The target is an antibiotic acetyltransferase from Lachnospiraceae; the sequence shown may be one domain of it.

Target sequence: MAESIGRFCSINETAKIWNNHPVDYITTHPILDNPLAYEWEKVPIREELCERYGHNKNNHPFVNSKLRNNHPVIIGNDVWIGANVSILPGVTIGDGAILATGAVITKNVPDYAVVGGIPAKVIKYRFDKDEVNILKKVQWWNWSIDEIENHLELFYSPEAFFDSYRKI

Starting binder, a minibinder of 84 residues and the first parent: SKYDADFYIGGGNVNIDVRPLDKDGEKIEMVVITKDGEVKRFRFSESDSDSEFRRKLREVRDFLRGLLSFDMLDFLLRVLRQVR

Structure prediction before any mutation:
């Protein structure tokens, strides 16, 4: 499963979405899997070994390491990620979730949950269970821009929105 | 390819809006607005060659280096690569 982010997400620029880090080598220092790490005497054998064991064809230090991307972060739709949030590797963030400022996300976040703290815990849900089910069936984030614009007034009023779509 | 990305990064020194340009998911645009009011646009299309796509990613990286934290820039580049 690849790392992904859904539609209509809003992310504070201070957030950190972590990749996994290899822990099964003798050392955890990036000398073993990042050719740009530590120009210690510029030893040529490091470049060859990094290509062989841990570096992808694009030669970008944080892209597609065979060992670094085995626990991708999956971010759903309509997610808000607050300032200074950290998301650990392998976490799935549900649709409509809010990650409060300063949270450290160590486990999956349910759809429409508001989470905060270190480690993050659910503070509340944005909508009740029935309302979440309606949103998950409607999936308004897949609508065209024209369709969203035609229904834009409903987005301002949850009661009106849910009344319009309750029987889907 | 999934040229349907739609997300926003902001709240600090830069505002970055990534959005679809068409209904079919063949084109996206990234609009960057700096604190100084500079506006830079990057457009990616399914019709771009692999080399053109890589060149555009390098342009994004070079422009945003120093404007975003290393970690957020890395995340953005990873997401953009997956659009391809």
């Amino acid at each position: 499963m690849a790392e992904s982010i859904g539609r209509f997400c809003s992310i504070n620029e201070t957030a950190k979405i972590w990749n996994n880090h290899p822990v099964d080598y003798i050392t955890t220092h990036p000398i073993l899997d990042n050719p740009l790490a530590y120009e210690w005497e510029k030893v040529p054998i490091r470049e060859e070994l990094c290509e062989r064991y841990g570096h992808n064809k694009n030669n970008h230090p944080f892209v597609n390491s065979k060992l670094r991307n085995n626990h991708p972060v999956i971010i759903g739709n309509d997610v808000w990620i607050g300032a200074n949030v950290s998301i650990l590797p392998g976490v799935t963030i549900g649709d409509g979730a809010i990650l409060a400022t300063g949270a450290v996300i160590t486990k999956n976040v349910p759809d429409y949950a508001v989470v905060g703290g270190i480690p993050a815990k659910v503070i509340k849900y944005r909508f009740d269970k029935d309302e979440v089910n309606i949103l998950k069936k409607v999936q308004w984030w897949n609508w065209s821009i024209d369709e969203i614009e035609n229904h834009l007034e409903l987005f301002y009023s949850p009661e009106a929105f849910f009344d319009s779509y309750r029987k889907i | 390819s999934k040229y349907d990305a739609d997300f926003y990064i902001g709240g600090g020194n830069v505002n970055i809006d990534v959005r679809p340009l068409d209904k079919d998911g063949e084109k996206i645009e990234m609009v960057v607005i700096t604190k100084d009011g500079e506006v830079k646009r990057f457009r990616f299309s399914e019709s771009d060659s692999d080399s053109e796509f890589r060149r555009k990613l390098r342009e994004v990286r070079d422009f945003l280096r120093g404007l975003l934290s290393f970690d957020m820039l890395d995340f953005l580049l990873r997401v953009l690569r997956q659009v391809r």

Structures and outcomes alike come from computation; no mutant described here has been tested at the bench.

### Mutant 1: V14Y + F75Y

As long as V14Y + F75Y was included, the binder was predicted to underperform the parent by a wide margin. Val14 sat on the binder's second strand, where its backbone hydrogen-bonded to the target's Glu13. Phe75, on the second helix, packed its ring against the target's Ile17. Both positions received tyrosine, which is bulkier than valine and more polar than phenylalanine. The model could not settle on a reliable placement for this mutant, so there were no new contacts to read, and nothing showed which change did the harm. The parent stayed as it was.

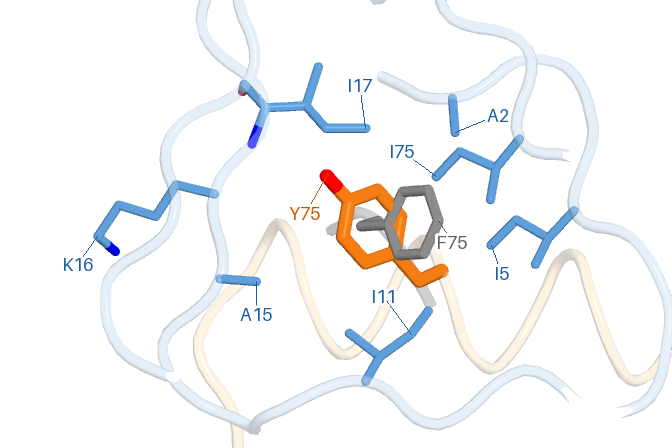
Close-up of F75Y, with the old side chain in gray, the new one in orange and target residues, including Ile17, Lys16 and Ile75, in blue. Here and below, any dashes link polar atoms that lie close in one sampled model; the description keeps to bonds found in a majority of the models.

### Mutant 2: A5S

Put simply, A5S was predicted to make this binder stick to the target more tightly. Residue 5 lies in the loop leading into the binder's first strand. Neither the old alanine nor the new serine held a steady contact with the target, and the one recorded difference elsewhere was a loss: Met72, on the second helix, no longer packed on the target's Glu13. The contacts therefore do not explain the gain. Serine adds a small polar hydroxyl group, which may simply suit an exposed loop. A5S was kept, and the mutant became the new parent.

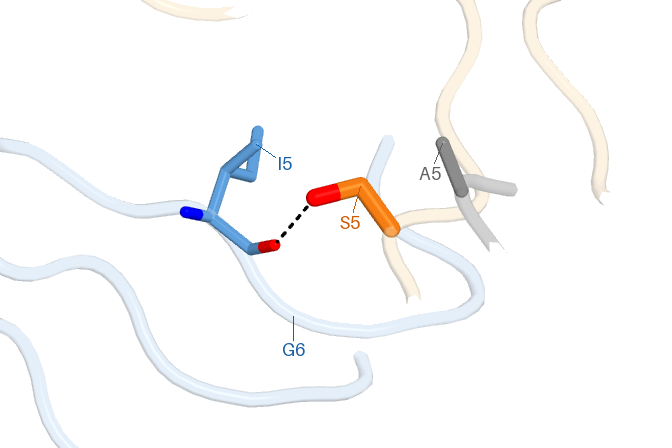
Close-up of A5S, with the target's Ile5 and Gly6.

### Mutant 3: D71N

On the matter of D71N, predicted binding improved. Residue 71 is on the binder's second helix, facing the target's Lys16. In the starting design Asp71 formed a salt bridge with that lysine, but in the current parent it only grazed Lys16 and Trp18. Asn71 packed against Lys16, and its side chain hydrogen-bonded to the backbone of Ile17. Swapping aspartate for asparagine keeps the size and removes the charge. A plausible inference is that a charge without a firm partner was costly to hold at the interface, so a neutral residue fared better. D71N was carried forward.

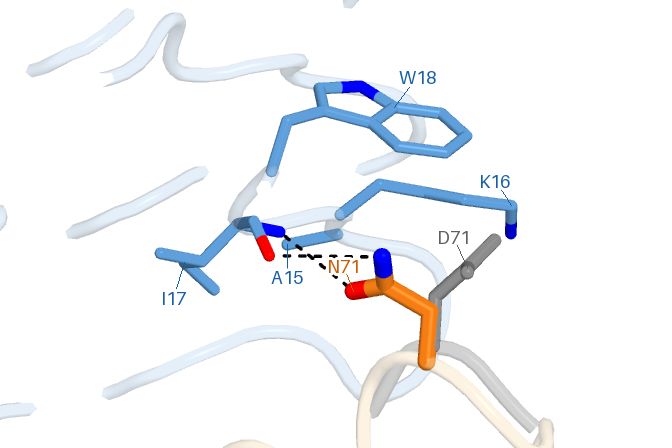
Close-up of D71N, with the target's Ala15, Lys16, Ile17 and Trp18.

### Mutant 4: D6M + R54E

As long as D6M + R54E was included, the binder was expected to outbind the parent. Asp6, in the loop before the first strand, packed on the target's Arg7 and paired backbone to backbone with Phe8. Met6 kept that pairing, but its side chain now packed on Phe8 and Ile145. Arg54, on the binder's first helix, had no steady contact with the target, and neither did Glu54. Methionine's nonpolar side chain is a natural match for phenylalanine and isoleucine, which may account for some of the gain. Still, the changes were made together, so their shares cannot be separated. Both were kept in the new parent.

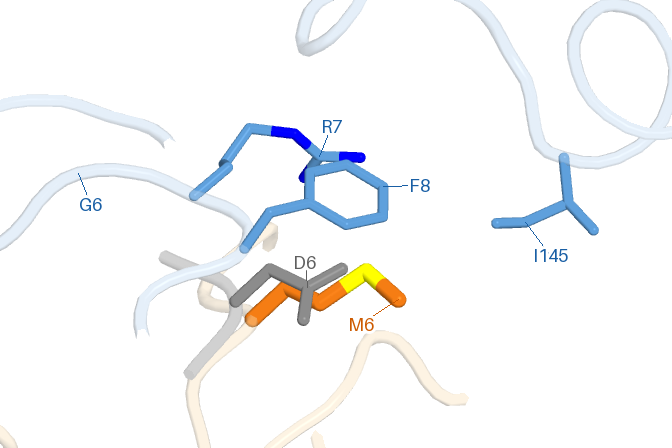
Close-up of D6M, with the target's Gly6, Arg7, Phe8 and Ile145.

### Mutant 5: M6E + F7I

Put simply, M6E + F7I was predicted to make this binder stick to the target less tightly. Glu6 still packed on the target's Phe8 and kept its backbone pairing there, even adding one with Cys9, but it lost Ile145. Next door, at the start of the first strand, Phe7 had packed on Ile5 and Cys9; Ile7 reached only Ile5. The likely reason is a loss of nonpolar contact at both positions, though the pair does not reveal which loss mattered more. The parent was retained.

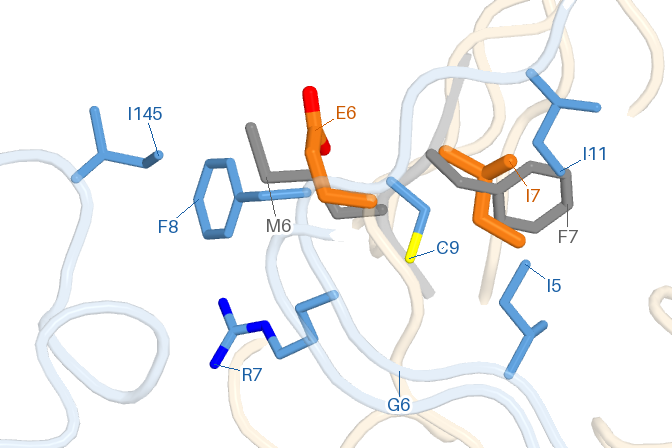
Close-up of M6E + F7I, with target residues including Ile5, Phe8, Cys9 and Ile145.

### Mutant 6: F7A

On the matter of F7A, predicted binding suffered badly. This change tested position 7 alone. Phe7 packed on the target's Ile5 and Cys9, whereas Ala7 scarcely reached either. The effects spread to neighboring residues: Asp4 lost its backbone hydrogen bond to Arg7, and Met6 no longer packed on Ile145. Alanine has only a methyl group where phenylalanine has a whole ring, so the simplest inference is that too little side chain remained to cover this nonpolar patch. The parent was unchanged.

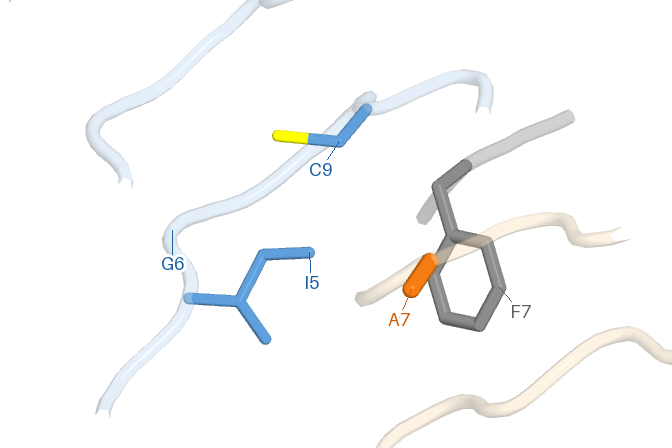
Close-up of F7A, with the target's Ile5, Gly6 and Cys9.

### Mutant 7: G12M

As long as G12M was included, the binder was predicted to track the parent closely. Gly12 sits in the loop between the binder's first two strands, and its backbone hydrogen-bonded to the target's Glu13. Met12 made the same backbone bond, and its long side chain added no recorded contact. Since the backbone does the work here, the side chain probably matters little. With no clear gain, the change was not carried forward.

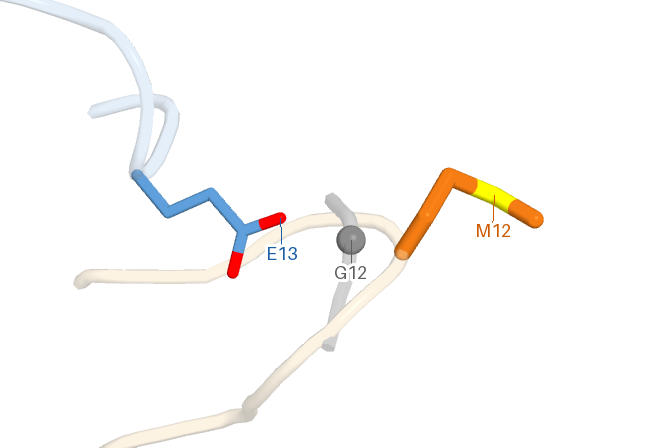
Close-up of G12M, with the target's Glu13.

### Mutant 8: N71A

Put simply, N71A was predicted to make this binder stick to the target just as before. Asn71 packed on the target's Lys16 and hydrogen-bonded to the backbone of Ile17. Ala71 lost the hydrogen bond but packed on Lys16 and Trp18. Elsewhere, Val14 and Leu68 now packed on Glu13, and Ser69 on Lys16. These small gains may have offset the lost bond. Alanine, like asparagine, is uncharged, so the result fits the earlier inference that losing aspartate's charge was what helped. The parent kept Asn71.

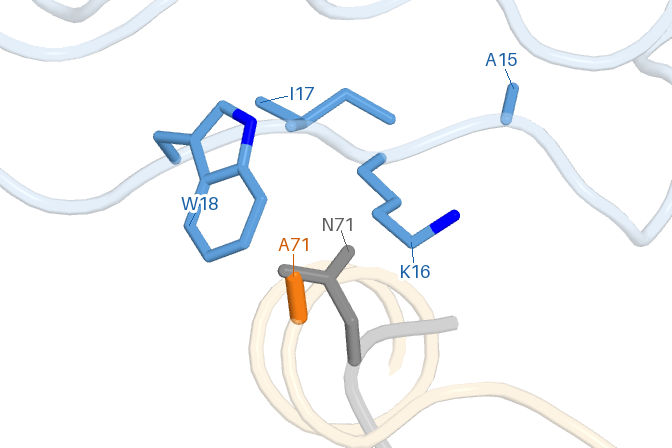
Close-up of N71A, with the target's Ala15, Lys16, Ile17 and Trp18.

### Mutant 9: M6P + G66P

On the matter of M6P + G66P, predicted binding suffered. Pro6 kept the backbone pairing with the target's Phe8 and still packed on it, but lost Ile145. Residue 66, in a loop well away from the target, had no steady contact before or after. Around the first change, Asp4 exchanged its backbone hydrogen bond to Arg7 for a salt bridge with the same residue, Ser5 packed on Arg7, and Val14 packed on Glu13. Those gains did not rescue the mutant. Proline is shorter than methionine and more rigid, which may explain the lost reach, but the harm could also have come from G66P. The parent stood.

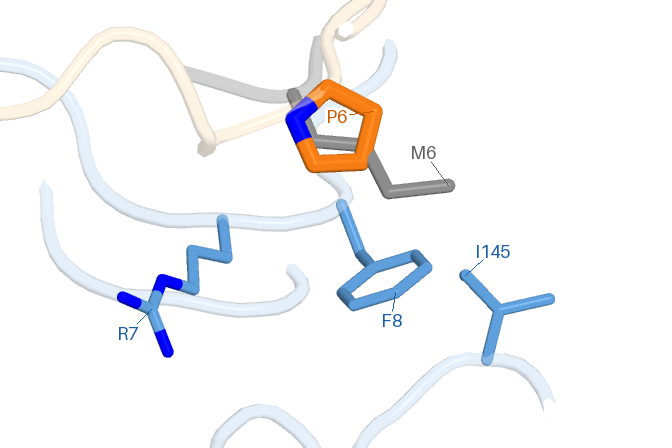
Close-up of M6P, with the target's Arg7, Phe8 and Ile145.

### Mutant 10: F7Y

As long as F7Y was included, the binder was predicted to track the parent closely. Tyr7 packed on the target's Ile5 and Cys9, just as Phe7 had, and Val79 on the second helix gained packing on Glu3 and Ser4. Tyrosine is phenylalanine with a hydroxyl group added, so the ring that covers the nonpolar patch was preserved, which is probably why little changed. The parent kept Phe7.

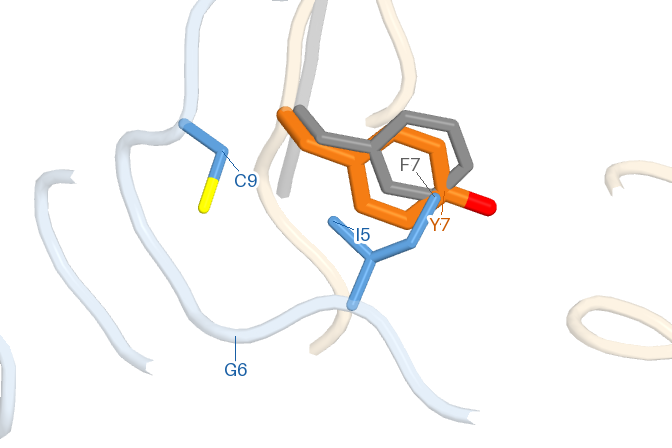
Close-up of F7Y, with the target's Ile5, Gly6 and Cys9.

### Mutant 11: L67F

Put simply, L67F was predicted to make this binder stick to the target just as before. Leu67, in the loop before the second helix, made only glancing contact with the target's Glu13, and Phe67 made no steady contact at all. With so little at stake in either version, a neutral result is unsurprising. The change was not adopted.

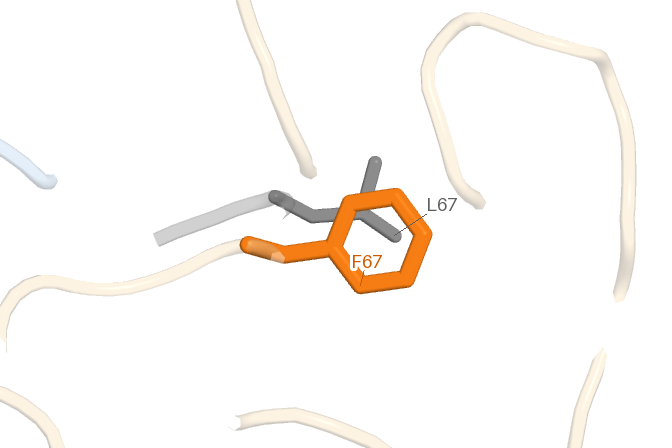
Close-up of L67F, with no target residue close enough to be drawn.

### Mutant 12: F75Y

On the matter of F75Y, predicted binding was essentially unaffected. This change had appeared in the first mutant beside V14Y; here it stood alone, in a later parent. Phe75 packed on the target's Glu3 and Ile17, and Tyr75 did the same. The aromatic ring probably supplies most of what this position offers. The result also shifts suspicion for the first mutant's failure toward V14Y, or toward the combination, though the parent had changed in between. Phe75 stayed.

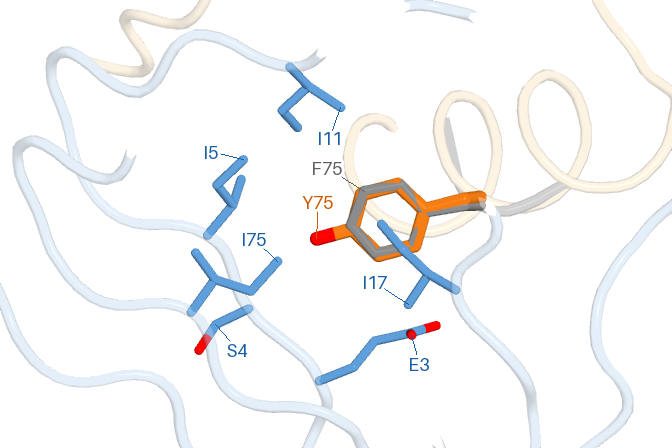
Close-up of F75Y, with target residues including Glu3, Ile5 and Ile17.

### Mutant 13: I9L

As long as I9L was included, the binder was predicted to underperform the parent. Ile9, in the middle of the first strand, packed on the target's Ile11 and Glu13. Leu9 kept Glu13 but lost Ile11. The two side chains have the same atoms and differ only in where they branch, so shape, rather than size or polarity, is the likely cause. The parent kept Ile9.

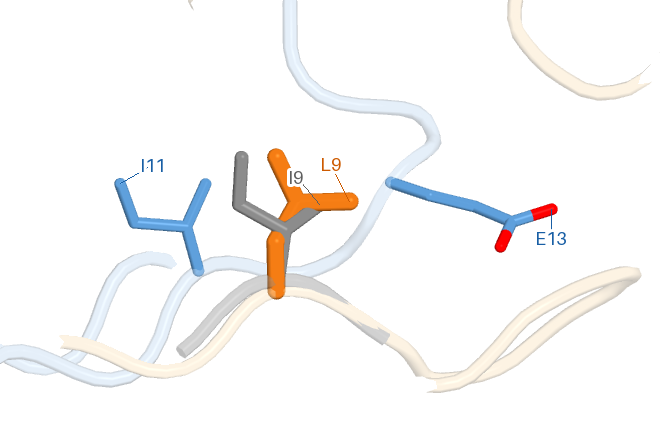
Close-up of I9L, with the target's Ile11 and Glu13.

### Mutant 14: G12K

Put simply, G12K was predicted to make this binder stick to the target just as before. The backbone of residue 12 still hydrogen-bonded to the target's Glu13, and neighboring Asn13 now packed on that glutamate as well. A lysine near a glutamate might be expected to form a salt bridge, but none appeared. As with methionine here, the unchanged backbone bond probably explains the neutral result. The parent kept Gly12.

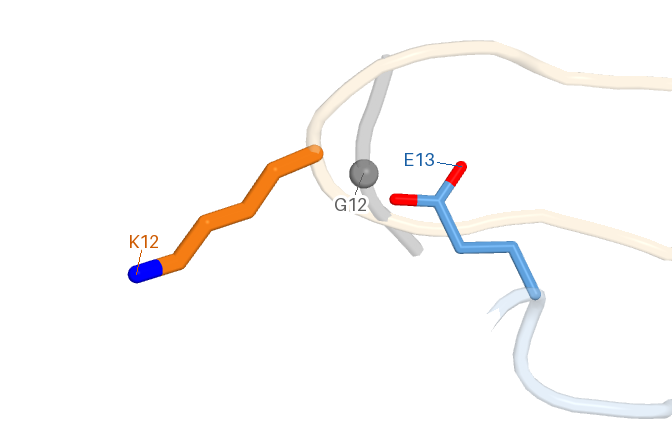
Close-up of G12K, with the target's Glu13.

### Mutant 15: F7D

On the matter of F7D, predicted binding suffered severely. Phe7 had packed on the target's Ile5 and Cys9. With Asp7 the binder was placed differently on the target, and the new side chain merely brushed Thr101. Aspartate is small and charged, so it likely could not replace the ring against a nonpolar patch. The parent was unchanged.

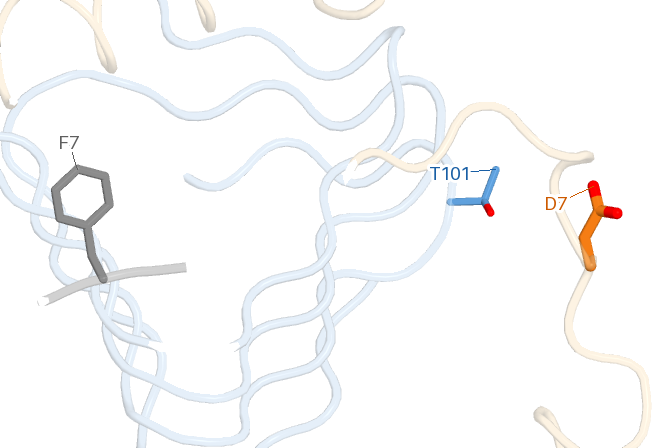
Close-up of F7D, with the old binder laid onto the new pose and the target's Thr101.

### Mutant 16: D36E

As long as D36E was included, the binder was predicted to track the parent closely. Residue 36 lies in a loop that makes no steady contact with the target, with either side chain. Glutamate is also just a slightly longer aspartate with the same charge, so little was expected to change. The parent was kept.

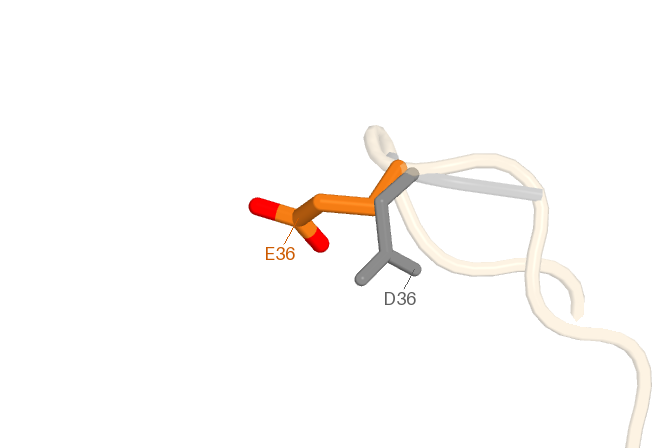
Close-up of D36E, with no target residue close enough to be drawn.

### The final design

The best design was therefore the parent reached with the fourth mutant, carrying A5S + D71N + D6M + R54E. It was predicted to bind far more tightly than the starting design, with a confidently modelled interface.

Final sequence: SKYDSMFYIGGGNVNIDVRPLDKDGEKIEMVVITKDGEVKRFRFSESDSDSEFERKLREVRDFLRGLLSFNMLDFLLRVLRQVR

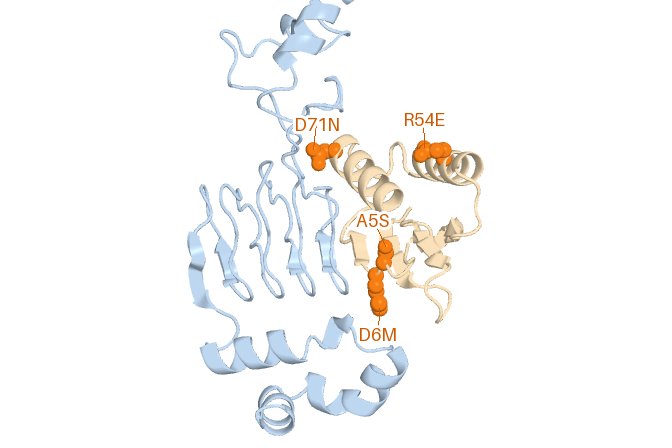
The whole final complex, with the target in pale blue, the binder in pale orange and the side chains that differ from the start as orange spheres.

### What this target wants from a binder

The predictions favor a binder whose first strand runs along the target's residues 9 to 13, with the backbones of Tyr8 and Gly10 pairing with Cys9, Ile11 and Glu13. Within that strand, position 7 needs a large aromatic side chain against Ile5 and Cys9: phenylalanine and tyrosine served equally well, while alanine and aspartate were very damaging. Isoleucine also coincided with a loss, though alongside a second change. Position 9 favors isoleucine over leucine, to keep Ile11 covered.

Just before the strand, position 6 appears to favor a flexible nonpolar side chain such as methionine, reaching Phe8 and Ile145. That lesson is tentative, because every change there was made together with another.

On the second helix, position 75 wants an aromatic ring over Ile17, and position 71 an uncharged residue beside Lys16; asparagine and alanine were equivalent. Arg78, which forms a salt bridge with the target's Glu3, was never varied, so its importance is only presumed.

Position 12 contributes through its backbone and accepted quite different side chains. What the predictions advise against is shrinking or charging position 7, and, with less certainty, placing tyrosine at position 14.